# Mutations at a minibinder's interface with a chalcone isomerase domain-containing protein

The binder covers a surface where a group of phenylalanines lies beside an arginine-bearing loop and the polar face of a helix. This surface belongs to a chalcone isomerase domain-containing protein from Desulfovibrionales, and the 89-residue minibinder meets it with two helices. Every structure and outcome here is computed, with no experimental measurement behind it.

Target sequence: MRRKYFFIFFFIFFLSTPVSGGQIGEVTFPDRLLHGQSNLTLNGLGMRTFAFFDVYAAGLYLATPSKDAQAVLRADTPRIMTMHFLRGVQAKQIAQAWQEGLDTNTPSAEASLKDRFAQLATMMEPMDKGDTLDCVYEPGAGTTIRVKGVVKGIIPGKDFSDALLACWIGPKPGPGEKFRAGILGQP

Starting binder: MGGYTKEELEEIEDYFFDAYMDNMNGMSEEQRELATEVLLVTSDLIKGKDVDEEDVEELLERVEEEIEKGTAPAFFEEMADYLEDLLAN

Co-folded model of the target and the binder:
């Protein structure tokens, strides 16, 4: 009845209902993600650009929405960053962006953190339009890396999750300040 | 102007996008602007937009001047060849 009711409203009046979730470019992100026992809320959206091209749209999901990057990084709670690619990108370009983000936002990274970013790099694949890359952090378990819907592995440590997220919301965000503001739900 | 199919232009766009992305950290601001303009011309052609032949001629001259400085990445010569091909058709 709910789907028939929704179609009936669409037929009768052609009313646009409020879209539940966020939209950026051609990508729609749901308001909430239920992952295991965690019910996460969409915190914000960003568009990664290169020149005039849209490269990927991204959404950050948090247990408690926040516009404060430091509060987000300090909290040890479930976090999901999901990316929807809008054009082709090579695996080495993605891996280089991670390395650059680490070097600029976590310059005092210890060897074990650098090794885990090297591990992340081995999980990257060439991406095409419509492909997804997900970084799913669960406290105590680490960060699950999912490429094109396939789990590549789990990388342990909150320090890894923080350094990875800092690539987008740290003091020198790789995609730039507009993207950072969007991910943080800022105007 | 042209002579390329849409599919060929898409392959050219992907090629120059990758070359630009791979080289951007070593490029000057002017070199990045030139690479962006070549990509914009190609994107407009893919969309079926009219591209002013005089604008392409000016862009080619600027790319060639940048090549002569000796500091541009190797793919700049490929951009010049591409622009010459566009103008020849």
């Amino acid at each position: 009845m709910r789907r028939k009711y929704f179609f009936i409203f669409f037929f009768i009046f052609f009313l646009s209902t409020p879209v539940s979730g966020g939209q950026i470019g051609e990508v729609t992100f749901p308001d909430r993600l239920l992952h295991g026992q965690s019910n996460l809320t969409l915190n914000g959206l960003g568009m990664r650009t290169f020149a005039f091209f849209d490269v990927y749209a991204a959404g950050l999901y948090l247990a408690t929405p926040s516009k404060d990057a430091q509060a987000v990084l300090r909290a040890d709670t479930p976090r999901i960053m999901t990316m929807h690619f809008l054009r082709g990108v090579q695996a080495k370009q993605i891996a280089q962006a991670w390395q650059e983000g680490l070097d600029t936002n976590t310059p005092s990274a210890e060897a074990s953190l650098k090794d885990r970013f090297a591990q992340l790099a081995t999980m990257m694949e060439p991406m095409d339009k419509g492909d997804t890359l997900d970084c799913v952090y669960e406290p105590g378990a680490g960060t699950t890396i999912r490429v094109k819907g396939v789990v590549k592995g789990i990388i342990p440590g909150k320090d890894f999750s923080d350094a990875l997220l800092a690539c987008w919301i740290g003091p020198k965000p790789g995609p730039g300040e507009k993207f950072r503001a969007g991910i943080l739900g800022q105007p | 102007m042209g002579g390329y199919t849409k599919e060929e232009l898409e392959e050219i766009e992907d090629y120059f996008f990758d070359a630009y992305m791979d080289n951007m950290n070593g490029m000057s601001e002017e070199q990045r602007e030139l690479a962006t303009e070549v990509l914009l011309v190609t994107s407009d052609l893919i969309k079926g937009k009219d591209v002013d032949e005089e604008d392409v001629e000016e862009l080619l001259e600027r790319v060639e001047e940048e090549i002569e400085k000796g500091t541009a990445p190797a793919f700049f010569e490929e951009m010049a060849d591409y622009l010459e091909d566009l103008l020849a058709n």

At the start, binder helix 1 lies against target Phe50, Phe53, Arg87, Lys92 and Gln93, while helix 2 covers target Phe52 and also reaches Phe53. Each trial is compared with the baseline, the best design up to that point.

## 1. F17I and M21E

On helix 1, binder Phe17 rests against target Phe50, Phe53 and Arg87, and binder Met21 against target Phe50 and Gln93. With F17I and M21E together, predicted affinity is far lower. No reliable pose emerges. Losing the ring or placing a charge beside a nonpolar surface could each be responsible.

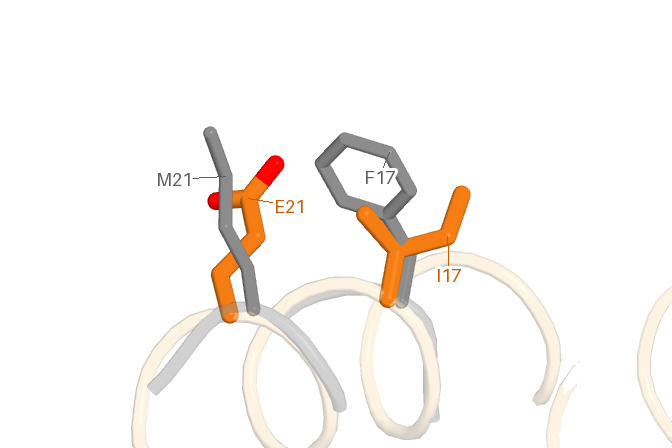
F17I and M21E, with old side chains gray, new ones orange and the old binder overlaid on the new pose; target residues, blue in close-ups, are too distant to appear. Only one of the repeated predictions is pictured each time, with dashes for its possible hydrogen bonds; the description keeps to bonds found in a majority of the models.

## 2. F17N

F17N alone puts a small amide in place of the binder ring that touches target Phe50, Phe53 and Arg87. The result is a large predicted loss. The binder cannot be placed with confidence, probably because asparagine is too short and polar to cover the target's aromatic rings.

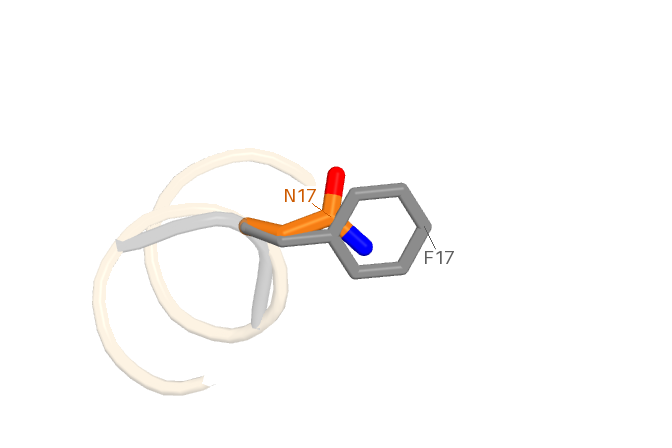
F17N, with the old binder overlaid on the new pose and no target residue near enough to draw.

## 3. D14E

Binder Asp14, on helix 1, forms a salt bridge with target Arg87, and D14E lengthens it by one methylene group. The calculation disfavors this mutation. The pose becomes uncertain although the charge is unchanged, which suggests that side-chain reach matters here.

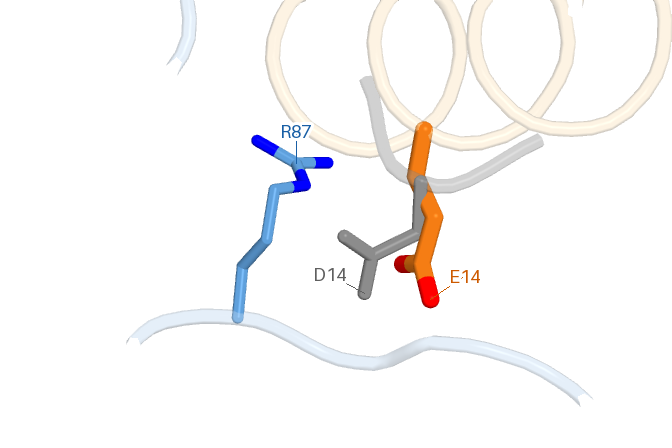
D14E on the binder, shown with target Arg87.

## 4. F17Q

F17Q offers a longer amide where binder Phe17 meets target Phe50, Phe53 and Arg87. Predicted affinity is much lower, and no dependable complex results. Glutamine reaches further than asparagine but presumably still lacks the broad nonpolar face this site prefers.

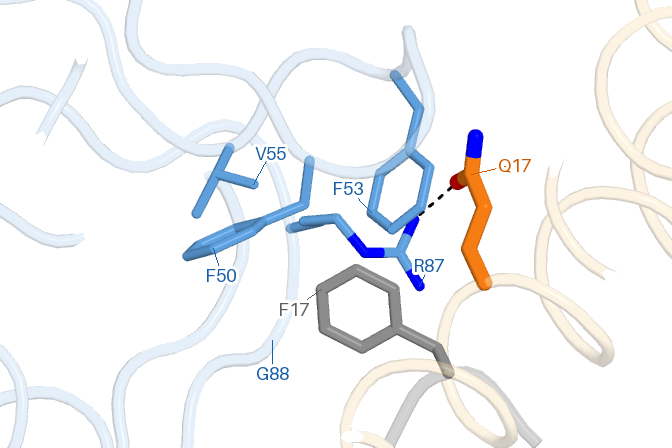
F17Q, shown with target Phe50, Phe53, Val55, Arg87 and Gly88.

## 5. Y20L

Binder Tyr20, on helix 1, leans on target Phe50, and Y20L makes it aliphatic. The modelled interface improves, and this variant becomes the baseline. Leu20 touches the same phenylalanine, so the contacts do not explain the gain. A wholly nonpolar side chain may suit the spot better than one bearing a hydroxyl.

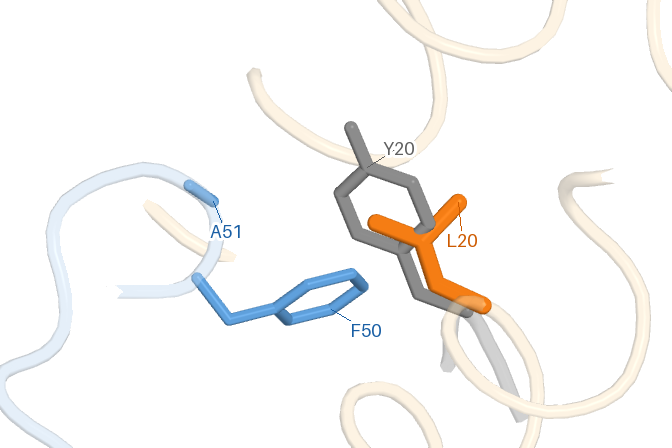
Y20L, shown with target Phe50 and Ala51.

## 6. E13Y and D18Q

In the baseline's helix 1, Glu13 lies against target Phe53 and Asp18 hydrogen-bonds to target Gln93. E13Y and D18Q, which remove both negative charges, are strongly disfavored by the calculation. The binder's position is unresolved, and the loss cannot be assigned to either mutation.

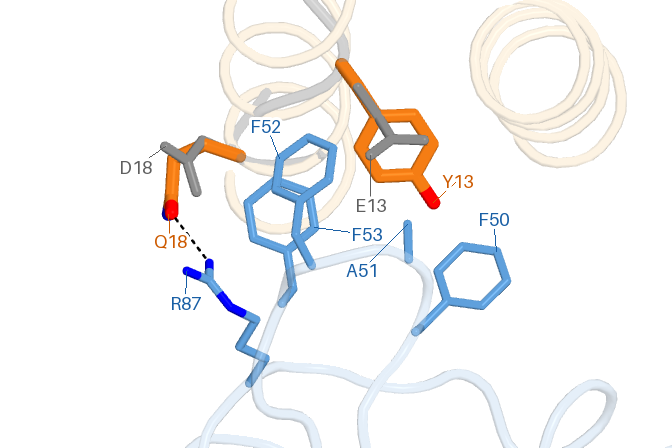
E13Y and D18Q, with the old binder overlaid on the new pose and target Phe50, Ala51, Phe52, Phe53 and Arg87 drawn.

## 7. E13R and D18L

E13R reverses the binder's charge next to target Phe53, while D18L replaces the partner of target Gln93 with a hydrocarbon side chain. A large predicted loss follows, with no trustworthy pose. The new arginine might repel target Arg87, and leucine's side chain cannot hydrogen-bond, but these effects are not separated.

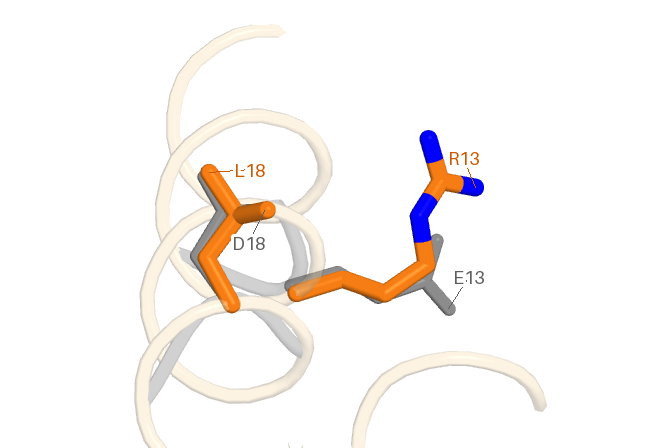
D18L and E13R, with the old binder overlaid on the new pose and no target residue within drawing distance.

## 8. F17Y and S43Y

F17Y adds a hydroxyl to the binder ring contacting target Phe50, Phe53 and Arg87, and S43Y enlarges a helix 2 serine that touches target Phe52. The modelled interface deteriorates sharply. No clear binding arrangement remains. A buried hydroxyl at position 17 and crowding at position 43 are both plausible causes.

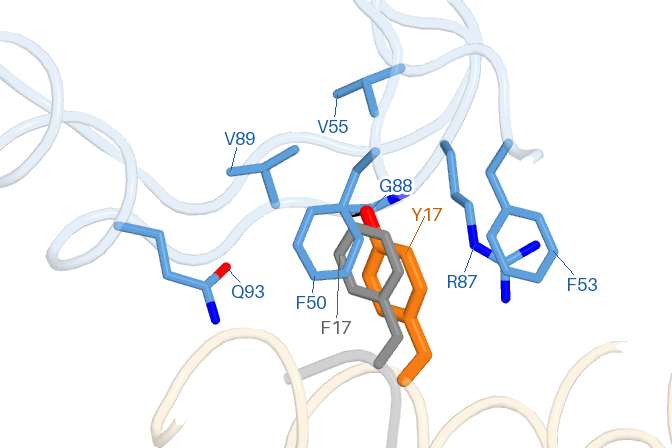
F17Y, shown with target residues including Phe50, Phe53, Val55 and Arg87.

## 9. D18R

D18R exchanges binder Asp18, hydrogen-bonded to target Gln93, for a long cationic residue. Predicted affinity is far lower. Without a reliable pose the cause is uncertain, though arginine may be too long to fit against this part of the target.

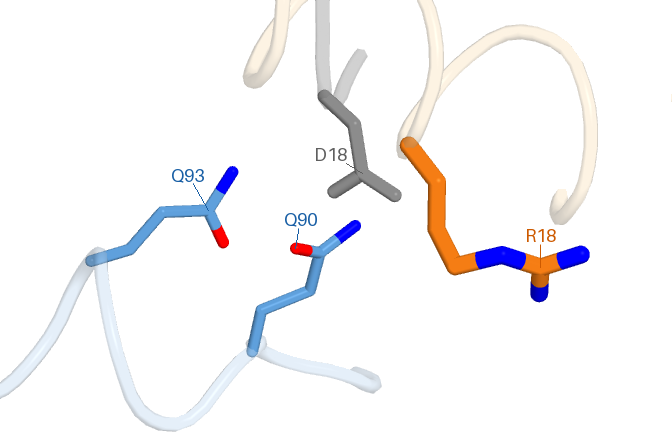
D18R, shown with target Gln90 and Gln93.

## 10. D18H and L40R

D18H gives the binder an imidazole where aspartate bonds to target Gln93, and L40R replaces a helix 2 leucine resting on target Phe52. The pair yields a predicted gain, and both mutations enter the baseline. His18 keeps the hydrogen bond, and Arg40 still lies against Phe52. Histidine may add useful surface, and arginine can pair well with aromatic rings, but the unchanged partners do not reveal which mutation helps.

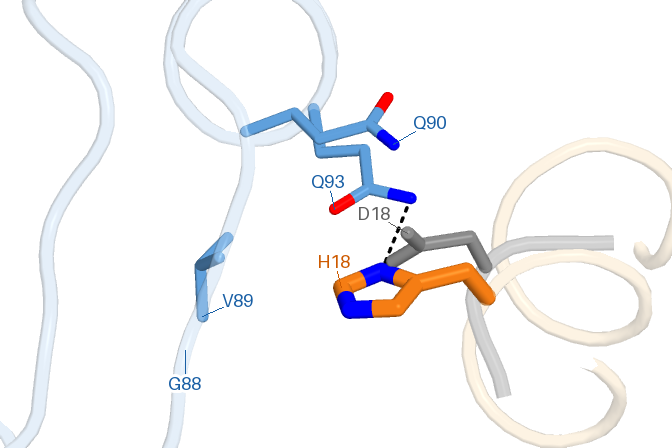
D18H, shown with target Gly88, Val89, Gln90 and Gln93.

## 11. M24Y

Binder Met24, on helix 1, touches target Phe50, and M24Y makes it aromatic. Predicted affinity is higher, so the mutation is carried forward. Tyr24 retains the contact, perhaps with a better fit of ring against ring. Binder His18 also changes partners, giving up target Gln93 for a hydrogen bond to the Gly88 backbone and packing against Gln90.

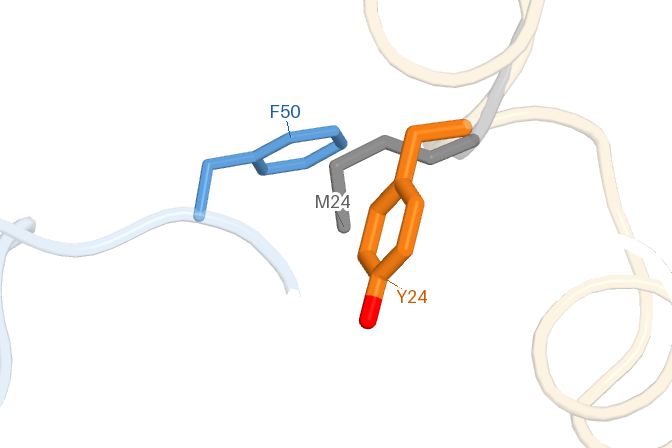
M24Y, shown with target Phe50.

## 12. L20F and D22N

On helix 1, binder Leu20 contacts target Phe50, while binder Asp22 has a salt bridge to target Lys92 and a hydrogen bond to Gln93. L20F with D22N is favored by the calculation, and both join the baseline.

Phe20 stays against target Phe50. Asn22 forgoes the salt bridge, hydrogen-bonds to target Gln90 and Gln93, and lies against the latter. Binder His18 returns from target Gly88 to Gln93 and adds contact with Val89. The gain could come from a ring without a hydroxyl, from the rearranged polar network, or from both.

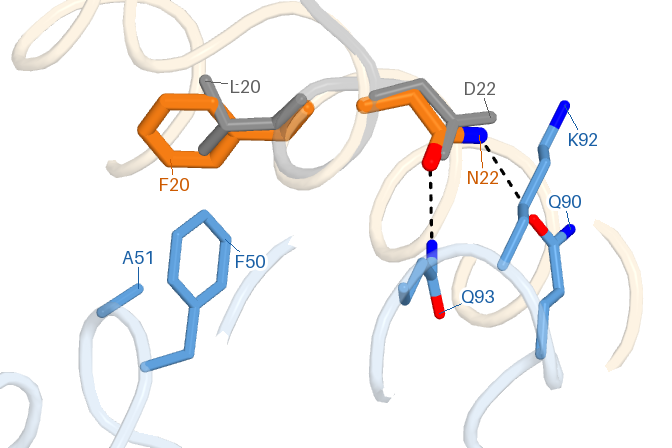
D22N and L20F, shown with target Phe50, Ala51, Gln90, Lys92 and Gln93.

## 13. H18L

Binder His18 sits against target Val89 and Gln90 and hydrogen-bonds to Gln93. With H18L, the modelled interface deteriorates. Leu18 preserves the packing, but its bond to Gln93 is a backbone one, so the polar imidazole seems to contribute more than bulk. New contacts from binder Asp14, Phe17 and Met21 to target Arg87, Val55 and Val89, respectively, do not compensate.

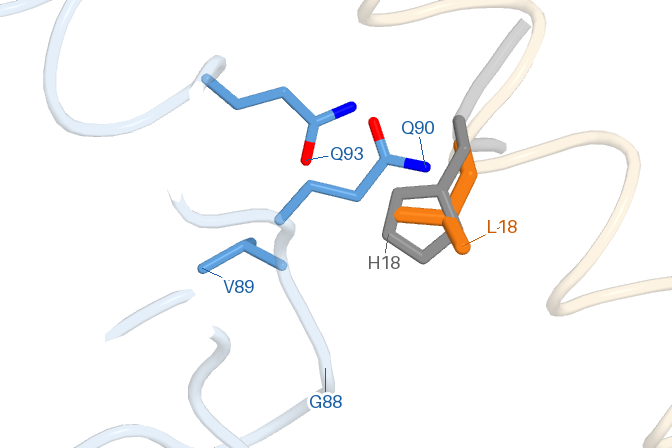
H18L, shown with target Gly88, Val89, Gln90 and Gln93.

## 14. E13H and R40E

Binder Glu13 now touches target Phe53 and forms a salt bridge with Arg87, while binder Arg40 covers target Phe52. E13H and R40E together bring a large predicted loss.

His13 keeps the Phe53 contact but only hydrogen-bonds to Arg87, and Glu40 merely grazes Phe52 and Phe53. Binder Leu39 and Ser43 both lose Phe52. A loosened helix 2, the altered Arg87 pairing or both probably outweigh the added contacts, which include a salt bridge from binder Asp14 to Arg87.

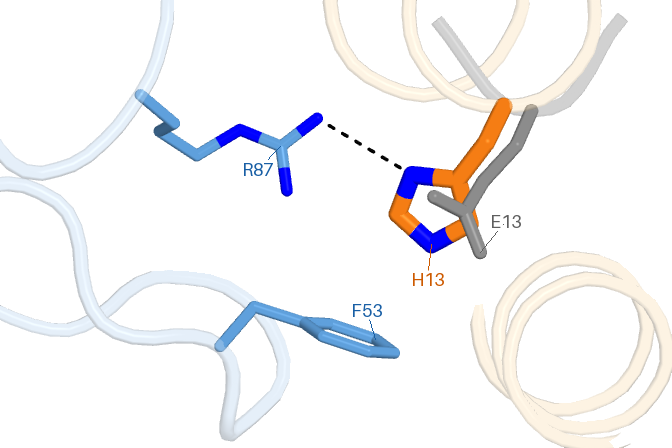
E13H, shown with target Phe53 and Arg87.

## 15. N22S

N22S shortens the binder residue that hydrogen-bonds to target Gln90 and Gln93. Predicted affinity is lower. Ser22 holds the bond to Gln93 but no longer packs against it or bonds to Gln90, suggesting that serine is too small to span the glutamines.

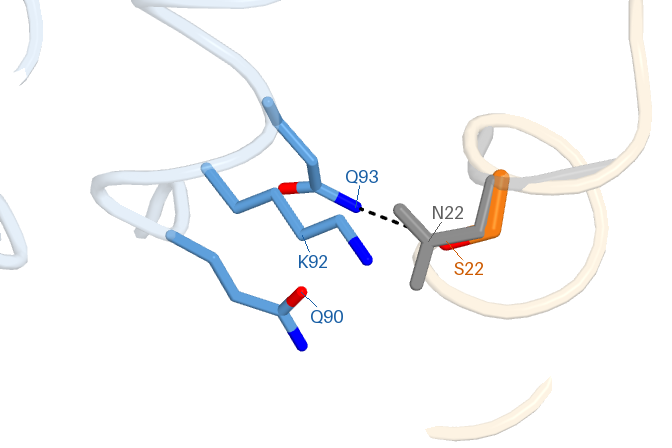
N22S, shown with target Gln90, Lys92 and Gln93.

## 16. H18N and L39Y

H18N shrinks the binder residue facing target Val89, Gln90 and Gln93, and L39Y enlarges a helix 2 leucine touching target Phe52 and Phe53. The calculation strongly disfavors the combination and gives no credible placement of the binder. Reduced packing at position 18 or crowding at position 39 could account for this.

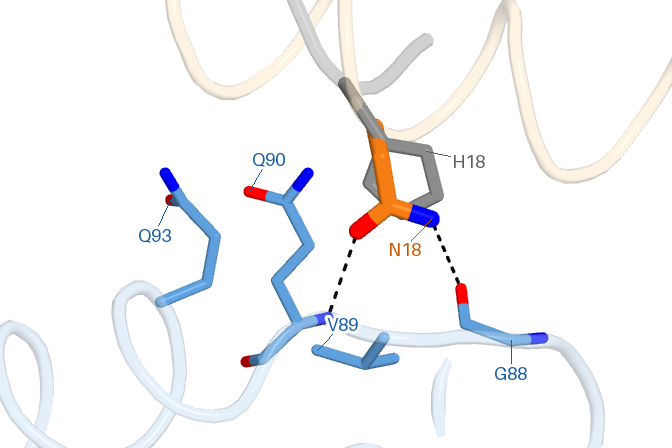
H18N, shown with target Gly88, Val89, Gln90 and Gln93.

## The best design and what the target favors

The best design is that of trial 12, whose predicted affinity is far higher than the start's. It differs by D18H, Y20F, D22N, M24Y and L40R. Its interface is modelled with confidence and also includes a hydrogen bond from binder Asn25 to target Glu100.

Final binder: MGGYTKEELEEIEDYFFHAFMNNYNGMSEEQRELATEVLRVTSDLIKGKDVDEEDVEELLERVEEEIEKGTAPAFFEEMADYLEDLLAN

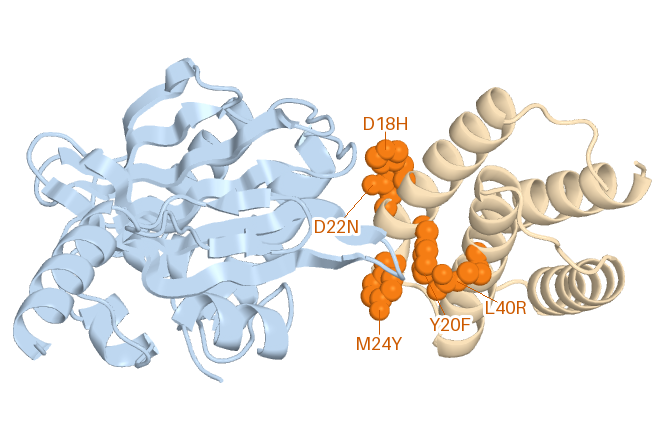
The final complex, with the target pale blue, the binder pale orange and side chains that differ from the start as orange spheres.

The predictions favor a largely nonpolar cover for the target's phenylalanines. Binder Phe17 spans target Phe50 and Phe53, and binder Phe20, Met21 and Tyr24 gather around Phe50. On helix 2, Thr36, Leu39, Arg40 and Ser43 cover target Phe52.

Along the polar edge, they favor medium-sized hydrogen-bonding side chains, with binder His18 and Asn22 facing target Gln90 and Gln93. An acidic binder residue pairs with target Arg87: Asp14 at the start and Glu13 in the best design.

Single mutations argue against amides at binder position 17, glutamate at 14, arginine or leucine at 18, and serine at 22. Replacing Glu13, adding an acid at 21 or 40, and placing tyrosine at 17, 39 or 43 are also disfavored by the calculation, but only as parts of paired mutations, so their individual costs remain uncertain.